Q: What surface of the target does this antibody Fv cover?

A: It covers a mostly helical patch, with adjoining loops, on small ribosomal subunit protein mS42 from Schizosaccharomyces pombe. All structures and outcomes here are computed predictions about the interface, not measurements.

Q: The target sequence is: MSFQQRFARALDVGYKNFLSKDAVRNIFAYDNHLRGLVQKECKIHQTPYRVPSDLMVQSASDPARANLFNYSSQLVNHDFFFSGLISPERPSADADLGAINLKPGIDASFGSFGELKSQMVDVGNSVFGDGWLWLVYSPEKSLFSLLCTYNASNAFLWGTGFPKFRTNAIVPLLCVNLWQYAYLDDYGLNGKKMYITKWWDMINWTVVNNRFQATRIESL

The starting Fv is: VH: QIQLVQSGSELKKPGASVKVSCKASGYTFTNYFMHWVRQAPGQGLEWIGQINTNTGNPTYAEDFKGRFVFSLDTSVSTAYLQISSLKAEDTAVYFCARDMKISFGAFDIWGQGTTVTVSS VL: DIQMTQSPSFLSASVGDRVTITCRASQSISEYLAWYQQKPGQPPKLLIYAASSLQSGVPDRFSGSGSGTDYTLTISSLQAEDVAVYYCQQSFRTPFTFGGGTKVEIK

The predicted pose of the binder on its target:
């Protein structure tokens, strides 16, 4: 199923109280443009075309293919961001179910869900420039924490070698897009704080918990 | 239909114990925290504490630690509040309330209340 | 503990009036605030959650606003059936705490 097909309802009606359909359509149009740029970069560098996550990993340490990394990483980040939102098709059902399983870890790491929200809003609003804010889990520390990445950088490859096994890596569970194109249409240049505040209400904690539980299985 | 049905009113003497039940129906009991709130005659609302219905782990407000004990029977979707060594000042209506959204903490479904009267 | 100061404690208004009730937290609570209505002999009823989100089945004459420490419940056009005591409640941090209540009556 294509990225556009997976989010057809969001493209049709947007995310109530968060992002208008026009804002969503503009972001997805940019996503599609980036997919074209990935194909072009693959031709330039004689790199066989693969899914964006593979291309991101292959190009991560190669300065000559920095454009390929940036475009593929942003595509991966877009997918992670939108996949973590409450679907417009099922806006009320079960979206908070994962929160009950996450609460002990969130409380231990941040004090409460409210304190986590407060920190994400403050940290996200204080980022000067474009980037991403992440909720991540450290298997070694058994703690959740926040991470900012700038530009097209991501939490999947942050500060480590190969993060799939996460022996010394962090595991991203949730992100919010802080690039201006994510909030400019609906919130304006001065509306980043309100955008992050409204985003908080759209988090699908079941998806976050599923990502967390998959991490624990992999670490065994 | 989602509802919480509490046990009937209780008349007790000082030093006795009481156990209030709160039976949930119409939803998956272990997916939502349960809270207990009391209201003394003519007074406002006072949060007693909460219980994680999935793990059984309670949290009590400081003034209620000790004599107030939460428990569960998940096989019948029921939460309990037990108050030991009852005092006259424990006279109140006791409510159970469902936490609609654990990431936030708002009580969307309330029991009808159980009046506990403590008099000599 | 987070103290919730609610004002006024009592108000009397005519049908059709705009009514405003305020709630102040002793620290920022990041919109972790709910509003309840309680009629005599009944349990509280949730009106507003997350400071401004209207609960399903609640008339749209009720609205909530605010941020940080200062929050407001507004009834845009008071009705006879709105006679009740109104409470705010924070859920930013345990112990959860309620405001002292606002009793609303019709003149």
């Amino acid at each position: 199923m294509s990225f556009q097909q997976r989010f057809a309802r969001a493209l049709d009606v947007g995310y109530k109280n968060f992002l208008s359909k026009d804002a969503v359509r503009n972001i997805f149009a940019y996503d599609n443009h980036l997919r074209g740029l990935v194909q072009k970069e693959c031709k330039i560098h004689q790199t066989p075309y693969r899914v964006p996550s593979d291309l991101m990993v292959q190009s991560a340490s190669d300065p000559a293919r920095a454009n390929l990394f940036n475009y593929s990483s942003q595509l991966v980040n877009h997918d992670f961001f939108f996949s973590g939102l409450i679907s417009p098709e099922r806006p009320s059902a079960d979206a908070d179910l994962g929160a009950i399983n996450l609460k002990p870890g969130i409380d231990a790491s941040f004090g409460s869900f409210g304190e986590l929200k407060s920190q994400m809003v403050d940290v996200g609003n204080s980022v000067f420039g474009d980037g991403w804010l992440w909720l991540v889990y450290s298997p070694e520390k058994s703690l959740f924490s926040l991470l900012c990445t700038y530009n097209a950088s991501n939490a999947f490859l942050w500060g480590t070698g190969f993060p799939k096994f996460r022996t010394n890596a962090i595991v991203p569970l949730l992100c919010v897009n802080l690039w201006q194109y994510a909030y400019l249409d609906d919130y304006g240049l001065n509306g980043k704080k309100m955008y992050i505040t409204k985003w908080w209400d759209m988090i699908n904690w079941t998806v976050v918990n599923n990502r967390f539980q998959a991490t624990r299985i992999e670490s065994l | 239909q989602i509802q919480l049905v509490q046990s009937g009113s209780e008349l007790k003497k000082p030093g006795a114990s009481v156990k209030v039940s709160c039976k949930a129906s119409g939803y998956t009991f272990t997916n939502y925290f349960m809270h207990w709130v009391r209201q003394a005659p003519g007074q406002g609302l006072e949060w007693i504490g909460q219980i994680n219905t999935n793990t059984g782990n309670p949290t009590y407000a400081e003034d209620f630690k000790g004599r107030f004990v939460f428990s569960l029977d998940t096989s019948v979707s029921t939460a309990y509040l037990q108050i030991s060594s009852l005092k006259a000042e424990d006279t109140a209506v006791y409510f159970c309330a469902r936490d609609m959204k654990i990431s936030f903490g708002a009580f969307d479904i309330w029991g009808q209340g159980t009046t506990v009267t403590v008099s000599s | 503990d987070i103290q919730m100061t609610q004002s006024p404690s009592f108000l009397s208004a005519s049908v059709g009036d705009r009514v405003t009730i305020t709630c102040r937290a002793s620290q920022s609570i990041s919109e972790y605030l709910a509003w309840y209505q309680q009629k005599p002999g009944q349990p509280p009823k949730l009106l507003i959650y997350a400071a401004s989100s209207l609960q399903s089945g609640v008339p749209d004459r009720f609205s909530g606003s605010g941020s940080g420490t200062d929050y407001t419940l507004t009834i845009s056009s008071l009705q006879a059936e709105d006679v009740a005591v109104y409470y705010c409640q924070q859920s930013f941090r345990t112990p959860f705490t309620f405001g002292g209540g606002t009793k609303v009556e019709i003149k």

How are the residues labelled?

A: H: marks the binder's heavy chain, L: marks its light chain, and target residues have no prefix. Numbering runs sequentially along each chain, without an antibody scheme.

Q: What happens in trial 1, with H:Phe33 to Ile in CDR-H1?

A: Predicted affinity decreases sharply. The ring lies against both Ile100 and Lys103, whereas isoleucine reaches only Ile100, and neighbouring heavy-chain contacts rearrange. A broad aromatic face probably spans those two side chains better.

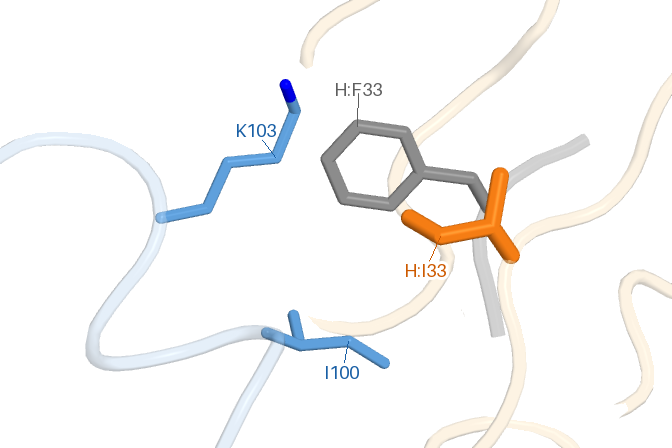
H:Phe33 to Ile beside Ile100 and Lys103, with the old side chain gray, the new one orange and target residues blue. The close-ups each come from a single predicted structure, whose polar contacts are dashed; a bond that most other predictions lack is treated as absent in the text.

Q: Trial 2 pairs H:Asn31 to Ser with H:Phe33 to Asp. How does it fare?

A: The modelled interface deteriorates badly. In the parent sequence, the best design so far, H:Asn31 rests against Leu97. The variant cannot be placed reliably, so its contacts are unknown, but a short, charged aspartate seems a poor replacement for a ring against Ile100.

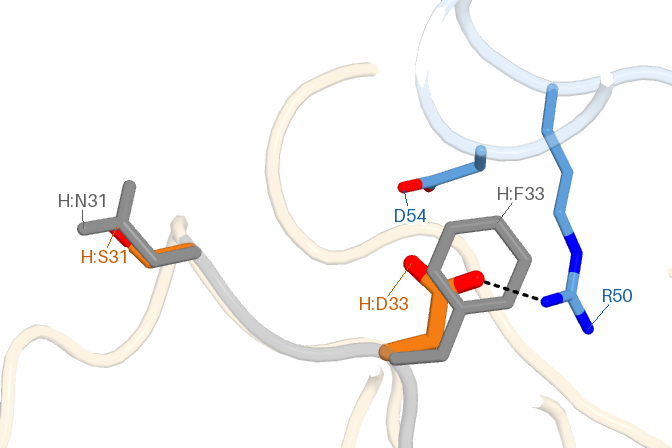
H:Asn31 to Ser and H:Phe33 to Asp, with Arg50 and Asp54 drawn and the old binder laid onto the new pose.

Q: And trial 3, H:Asn31 to Leu with H:Phe33 to Asp?

A: Again there is a large decrease in predicted affinity, with an uncertain pose. Leucine might suit hydrophobic Leu97, yet it brings no rescue. The shared aspartate is the likelier cause, although neither trial isolates it.

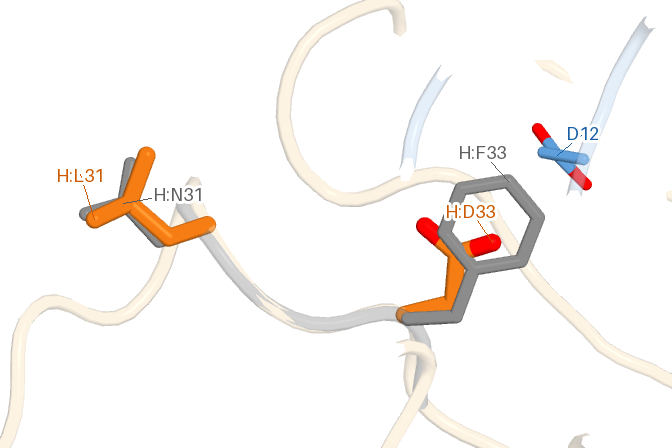
H:Asn31 to Leu and H:Phe33 to Asp, with Asp12 drawn and the old binder laid onto the new pose.

Q: Trial 4 changes H:Phe33 to Tyr and, in CDR-L3, L:Phe92 to Tyr. What follows?

A: Predicted affinity increases, and both changes enter the parent sequence. H:Tyr33 retains the packing against Ile100 and Lys103. L:Tyr92 keeps the backbone hydrogen bond to Ser112 and the contacts with Gly114 and Glu115, and hydrogen-bonds to Ser118, which phenylalanine only leans on. Adding a hydroxyl while keeping the ring plausibly helps, but the two changes' contributions cannot be separated.

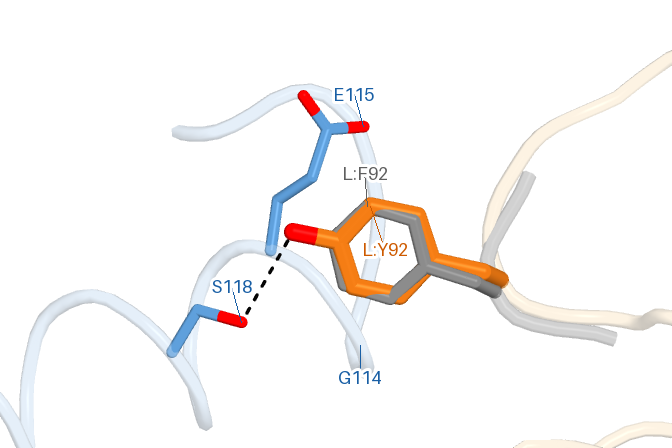
L:Phe92 to Tyr beside Gly114, Glu115 and Ser118.

Q: What does L:Arg93 to Gln do in trial 5?

A: It causes a steep decrease in predicted affinity. This CDR-L3 arginine forms a salt bridge with Glu115, which neutral glutamine cannot make. Losing that grip may matter, but without a dependable pose it is unclear whether charge or side-chain fit is responsible.

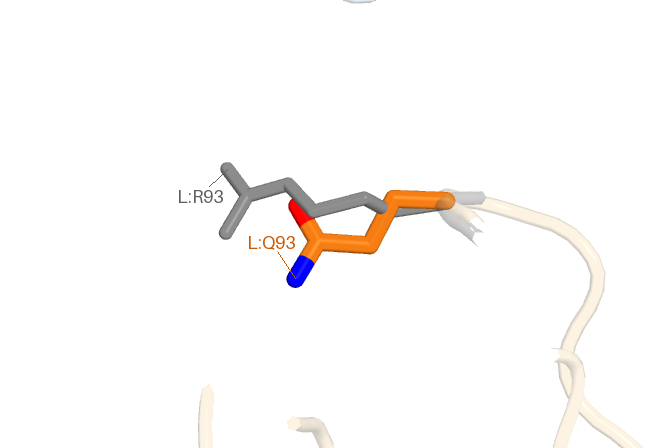
L:Arg93 to Gln, with the old binder laid onto the new pose and no target residue close enough to draw.

Q: Trial 6 combines H:Asn52 to Met in CDR-H2 with H:Lys101 to Asn in CDR-H3. What is the result?

A: The modelled interface deteriorates greatly. In the parent sequence, H:Asn52 touches Ile100 and H:Lys101 lies against Asp96, while the variant has no trustworthy placement. Methionine might crowd its site, or asparagine might fit poorly beside Asp96.

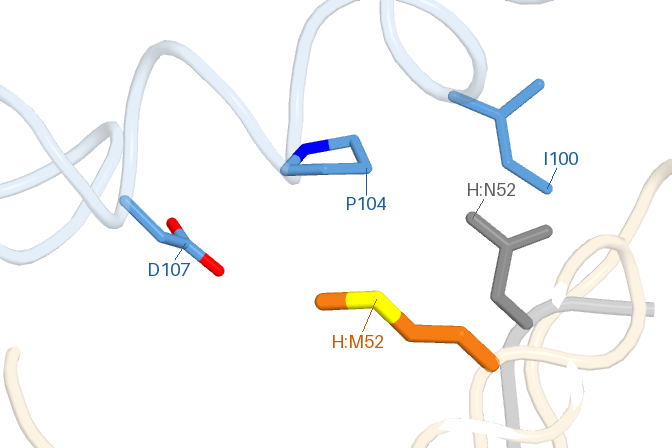
H:Asn52 to Met, shown with Ile100, Pro104 and Asp107.

Q: How about trial 7, H:Ile102 to Phe?

A: Predicted affinity decreases by a wide margin. This CDR-H3 isoleucine makes a backbone hydrogen bond to Asp96 and nestles among Ala99, Ile100 and Lys103. Phenylalanine is also hydrophobic, yet yields no reliable pose, suggesting that size and shape matter here.

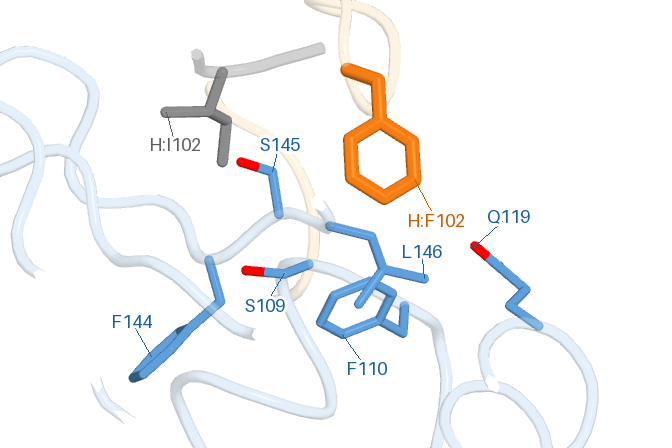
H:Ile102 to Phe, with the old binder laid onto the new pose and Ser109, Phe110, Gln119 and Phe144 among the residues drawn.

Q: Trial 8 takes H:Asn31 to Asp and L:Tyr92 to Phe. Where does that lead?

A: The modelled interface deteriorates severely, and the new contacts are uncertain. Phenylalanine lacks the hydroxyl for Ser118, while aspartate would put negative charge by Leu97, near acidic Asp96. Since the starting design has a defined interface with L:Phe92, the aspartate is more suspect, though unproven.

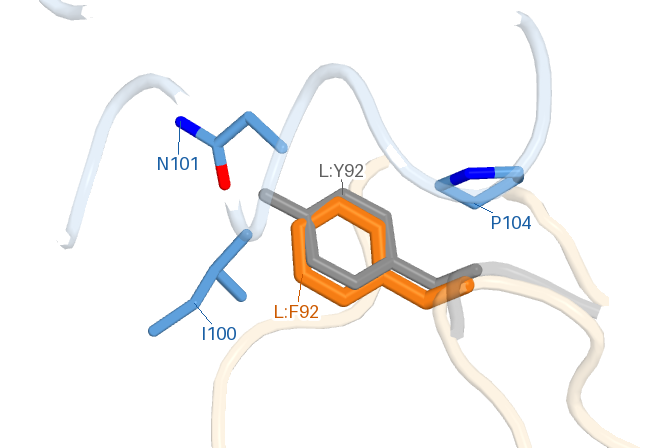
L:Tyr92 to Phe, with Ile100, Asn101 and Pro104 drawn and the old binder laid onto the new pose.

Q: In trial 9, CDR-H3 receives H:Lys101 to Arg and H:Phe104 to Tyr. What is predicted?

A: The modelled interface improves, so both are carried forward. Arginine keeps lysine's contact with Asp96 and adds a salt bridge, its guanidinium group being well shaped for a carboxylate. H:Tyr104 grazes Asp201, where phenylalanine has no consistent target contact. Nearby, H:Ile102 trades Ala99 for Phe113. The salt bridge is a plausible contributor, but is not tested alone.

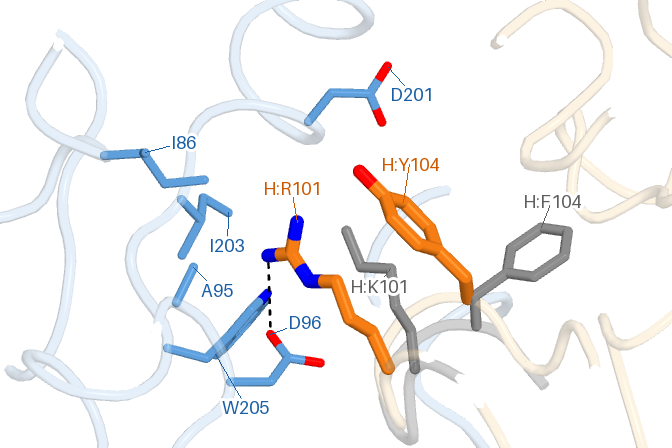
H:Lys101 to Arg and H:Phe104 to Tyr, with Ala95, Asp96, Asp201 and Trp205 among the residues drawn.

Q: What comes of trial 10, H:Tyr104 to Arg with L:Glu31 to Trp in CDR-L1?

A: Predicted affinity decreases heavily, and the binder adopts a different pose. The salt bridge from L:Glu31 to Lys117 disappears, with tryptophan lying against Pro104 and Gly105 instead. H:Arg104 contacts Gln213, including a backbone hydrogen bond, but sits near the like charge of Arg216. Both changes make the binder more positive, which may suit the original site around Lys117 poorly.

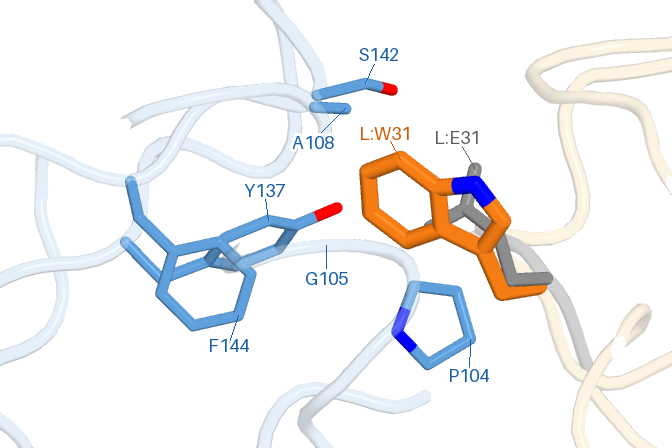
L:Glu31 to Trp, with the old binder laid onto the new pose and Pro104, Gly105, Ala108 and Tyr137 among the residues drawn.

Q: Trial 11 brings H:Met100 to Trp in CDR-H3 and L:Phe96 to Tyr in CDR-L3. How does it compare?

A: Predicted affinity increases, and this becomes the parent sequence. Neither old residue touches the target consistently, while H:Trp100 brushes Ala93 and Asp96 and L:Tyr96 just reaches Lys103. H:Asn52 gains a hydrogen bond to the backbone of Ile100, and H:Ile102 returns from Phe113 to Ala99. The faint direct contacts explain little, so the benefit may come from how the loops settle.

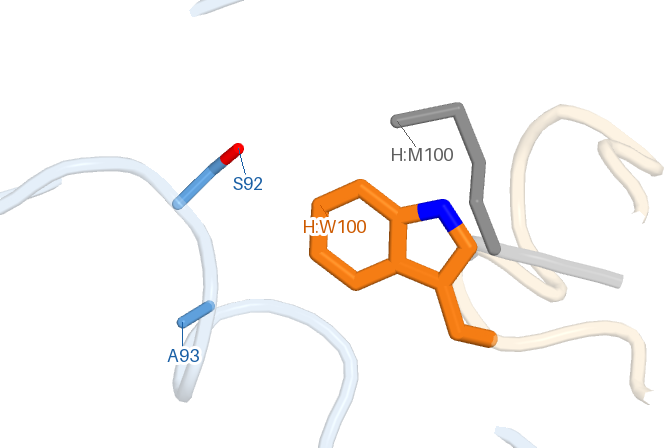
H:Met100 to Trp beside Ser92 and Ala93.

Q: And L:Tyr92 to Asn with L:Arg93 to Lys, in trial 12?

A: Predicted affinity is about unchanged, and the parent sequence stays. Lysine preserves the salt bridge with Glu115. Asparagine keeps the backbone hydrogen bond to Ser112 and the Gly114 contact, but loses tyrosine's contacts with Glu115 and Ser118. In this combination, the ring and its hydroxyl appear dispensable.

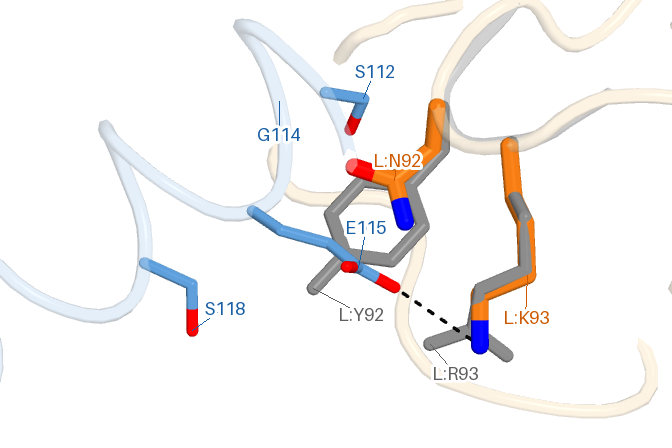
L:Tyr92 to Asn and L:Arg93 to Lys beside Ser112, Gly114, Glu115 and Ser118.

Q: Trial 13 changes H:Trp100 to Tyr and H:Arg101 to Leu. What is the effect?

A: The modelled interface holds roughly level, and neither change is kept. Tyrosine sits against Ala93 and hydrogen-bonds to its backbone. Leucine only skims Asp96, with no salt bridge, and H:Asn52 loses its hydrogen bond to Ile100. Gains and losses may cancel.

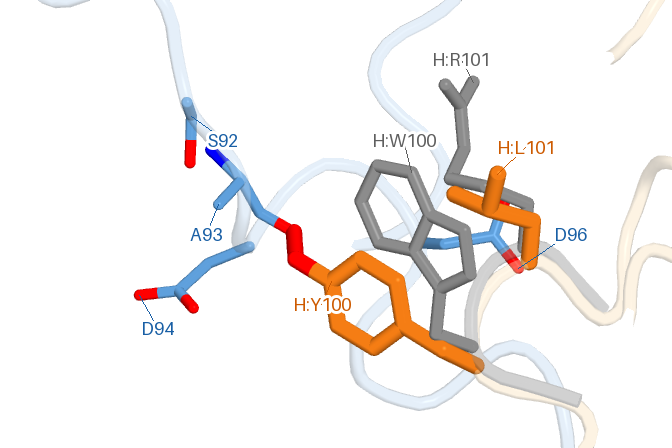
H:Trp100 to Tyr and H:Arg101 to Leu beside Ser92, Ala93, Asp94 and Asp96.

Q: What about trial 14, H:Arg101 to Leu with L:Arg93 to Asn?

A: Predicted affinity scarcely moves, leaving the parent sequence in place. Two salt bridges vanish, but leucine packs against Asp96, and asparagine hydrogen-bonds to Ser112 and Glu115. H:Tyr32 also gains contact with Leu97, while H:Tyr104 hydrogen-bonds to Lys117 and rests against Asp201. These contacts may compensate, and they suggest that lost charge alone does not explain the glutamine result in trial 5, although the parent sequence differs.

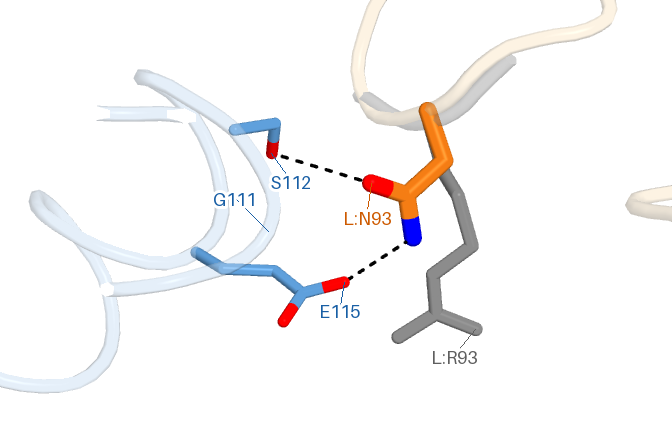
L:Arg93 to Asn beside Gly111, Ser112 and Glu115.

Q: Which design ranks best overall?

A: The trial 11 design does, with predicted affinity far above the start. It carries H:Tyr33, H:Trp100, H:Arg101, H:Tyr104, L:Tyr92 and L:Tyr96.

Its sequence is: VH: QIQLVQSGSELKKPGASVKVSCKASGYTFTNYYMHWVRQAPGQGLEWIGQINTNTGNPTYAEDFKGRFVFSLDTSVSTAYLQISSLKAEDTAVYFCARDWRISYGAFDIWGQGTTVTVSS VL: DIQMTQSPSFLSASVGDRVTITCRASQSISEYLAWYQQKPGQPPKLLIYAASSLQSGVPDRFSGSGSGTDYTLTISSLQAEDVAVYYCQQSYRTPYTFGGGTKVEIK

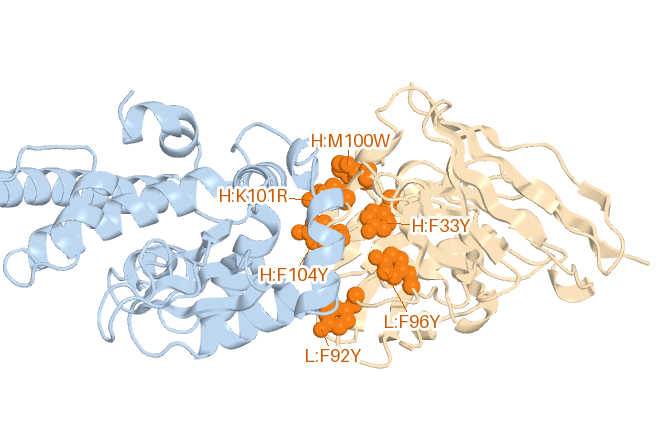
The final complex, with the target pale blue, the binder pale orange and side chains that differ from the start as orange spheres.

Q: What does this target want from a binder?

A: On the heavy chain, the predictions favor an aromatic ring at H:33 across Ile100 and Lys103, and a compact isoleucine at H:102. Asp96 takes hydrogen bonds from H:Ile102 and H:Ser103 and a salt bridge from H:Arg101, though leucine is tolerated there alongside other changes. In the final model, H:Tyr104 meets Trp200 and hydrogen-bonds to Asp201.

On the light chain, they favor glutamate at L:31 facing Lys117, a backbone hydrogen bond from L:92 to Ser112, and a partner for Glu115 at L:93, where arginine, lysine and asparagine each serve in the combinations tried.

They argue against isoleucine at H:33, phenylalanine at H:102 and glutamine at L:93. With less certainty, because the changes come in pairs, they also disfavor aspartate at H:31 or H:33, H:Met52 with H:Asn101, and H:Arg104 with L:Trp31.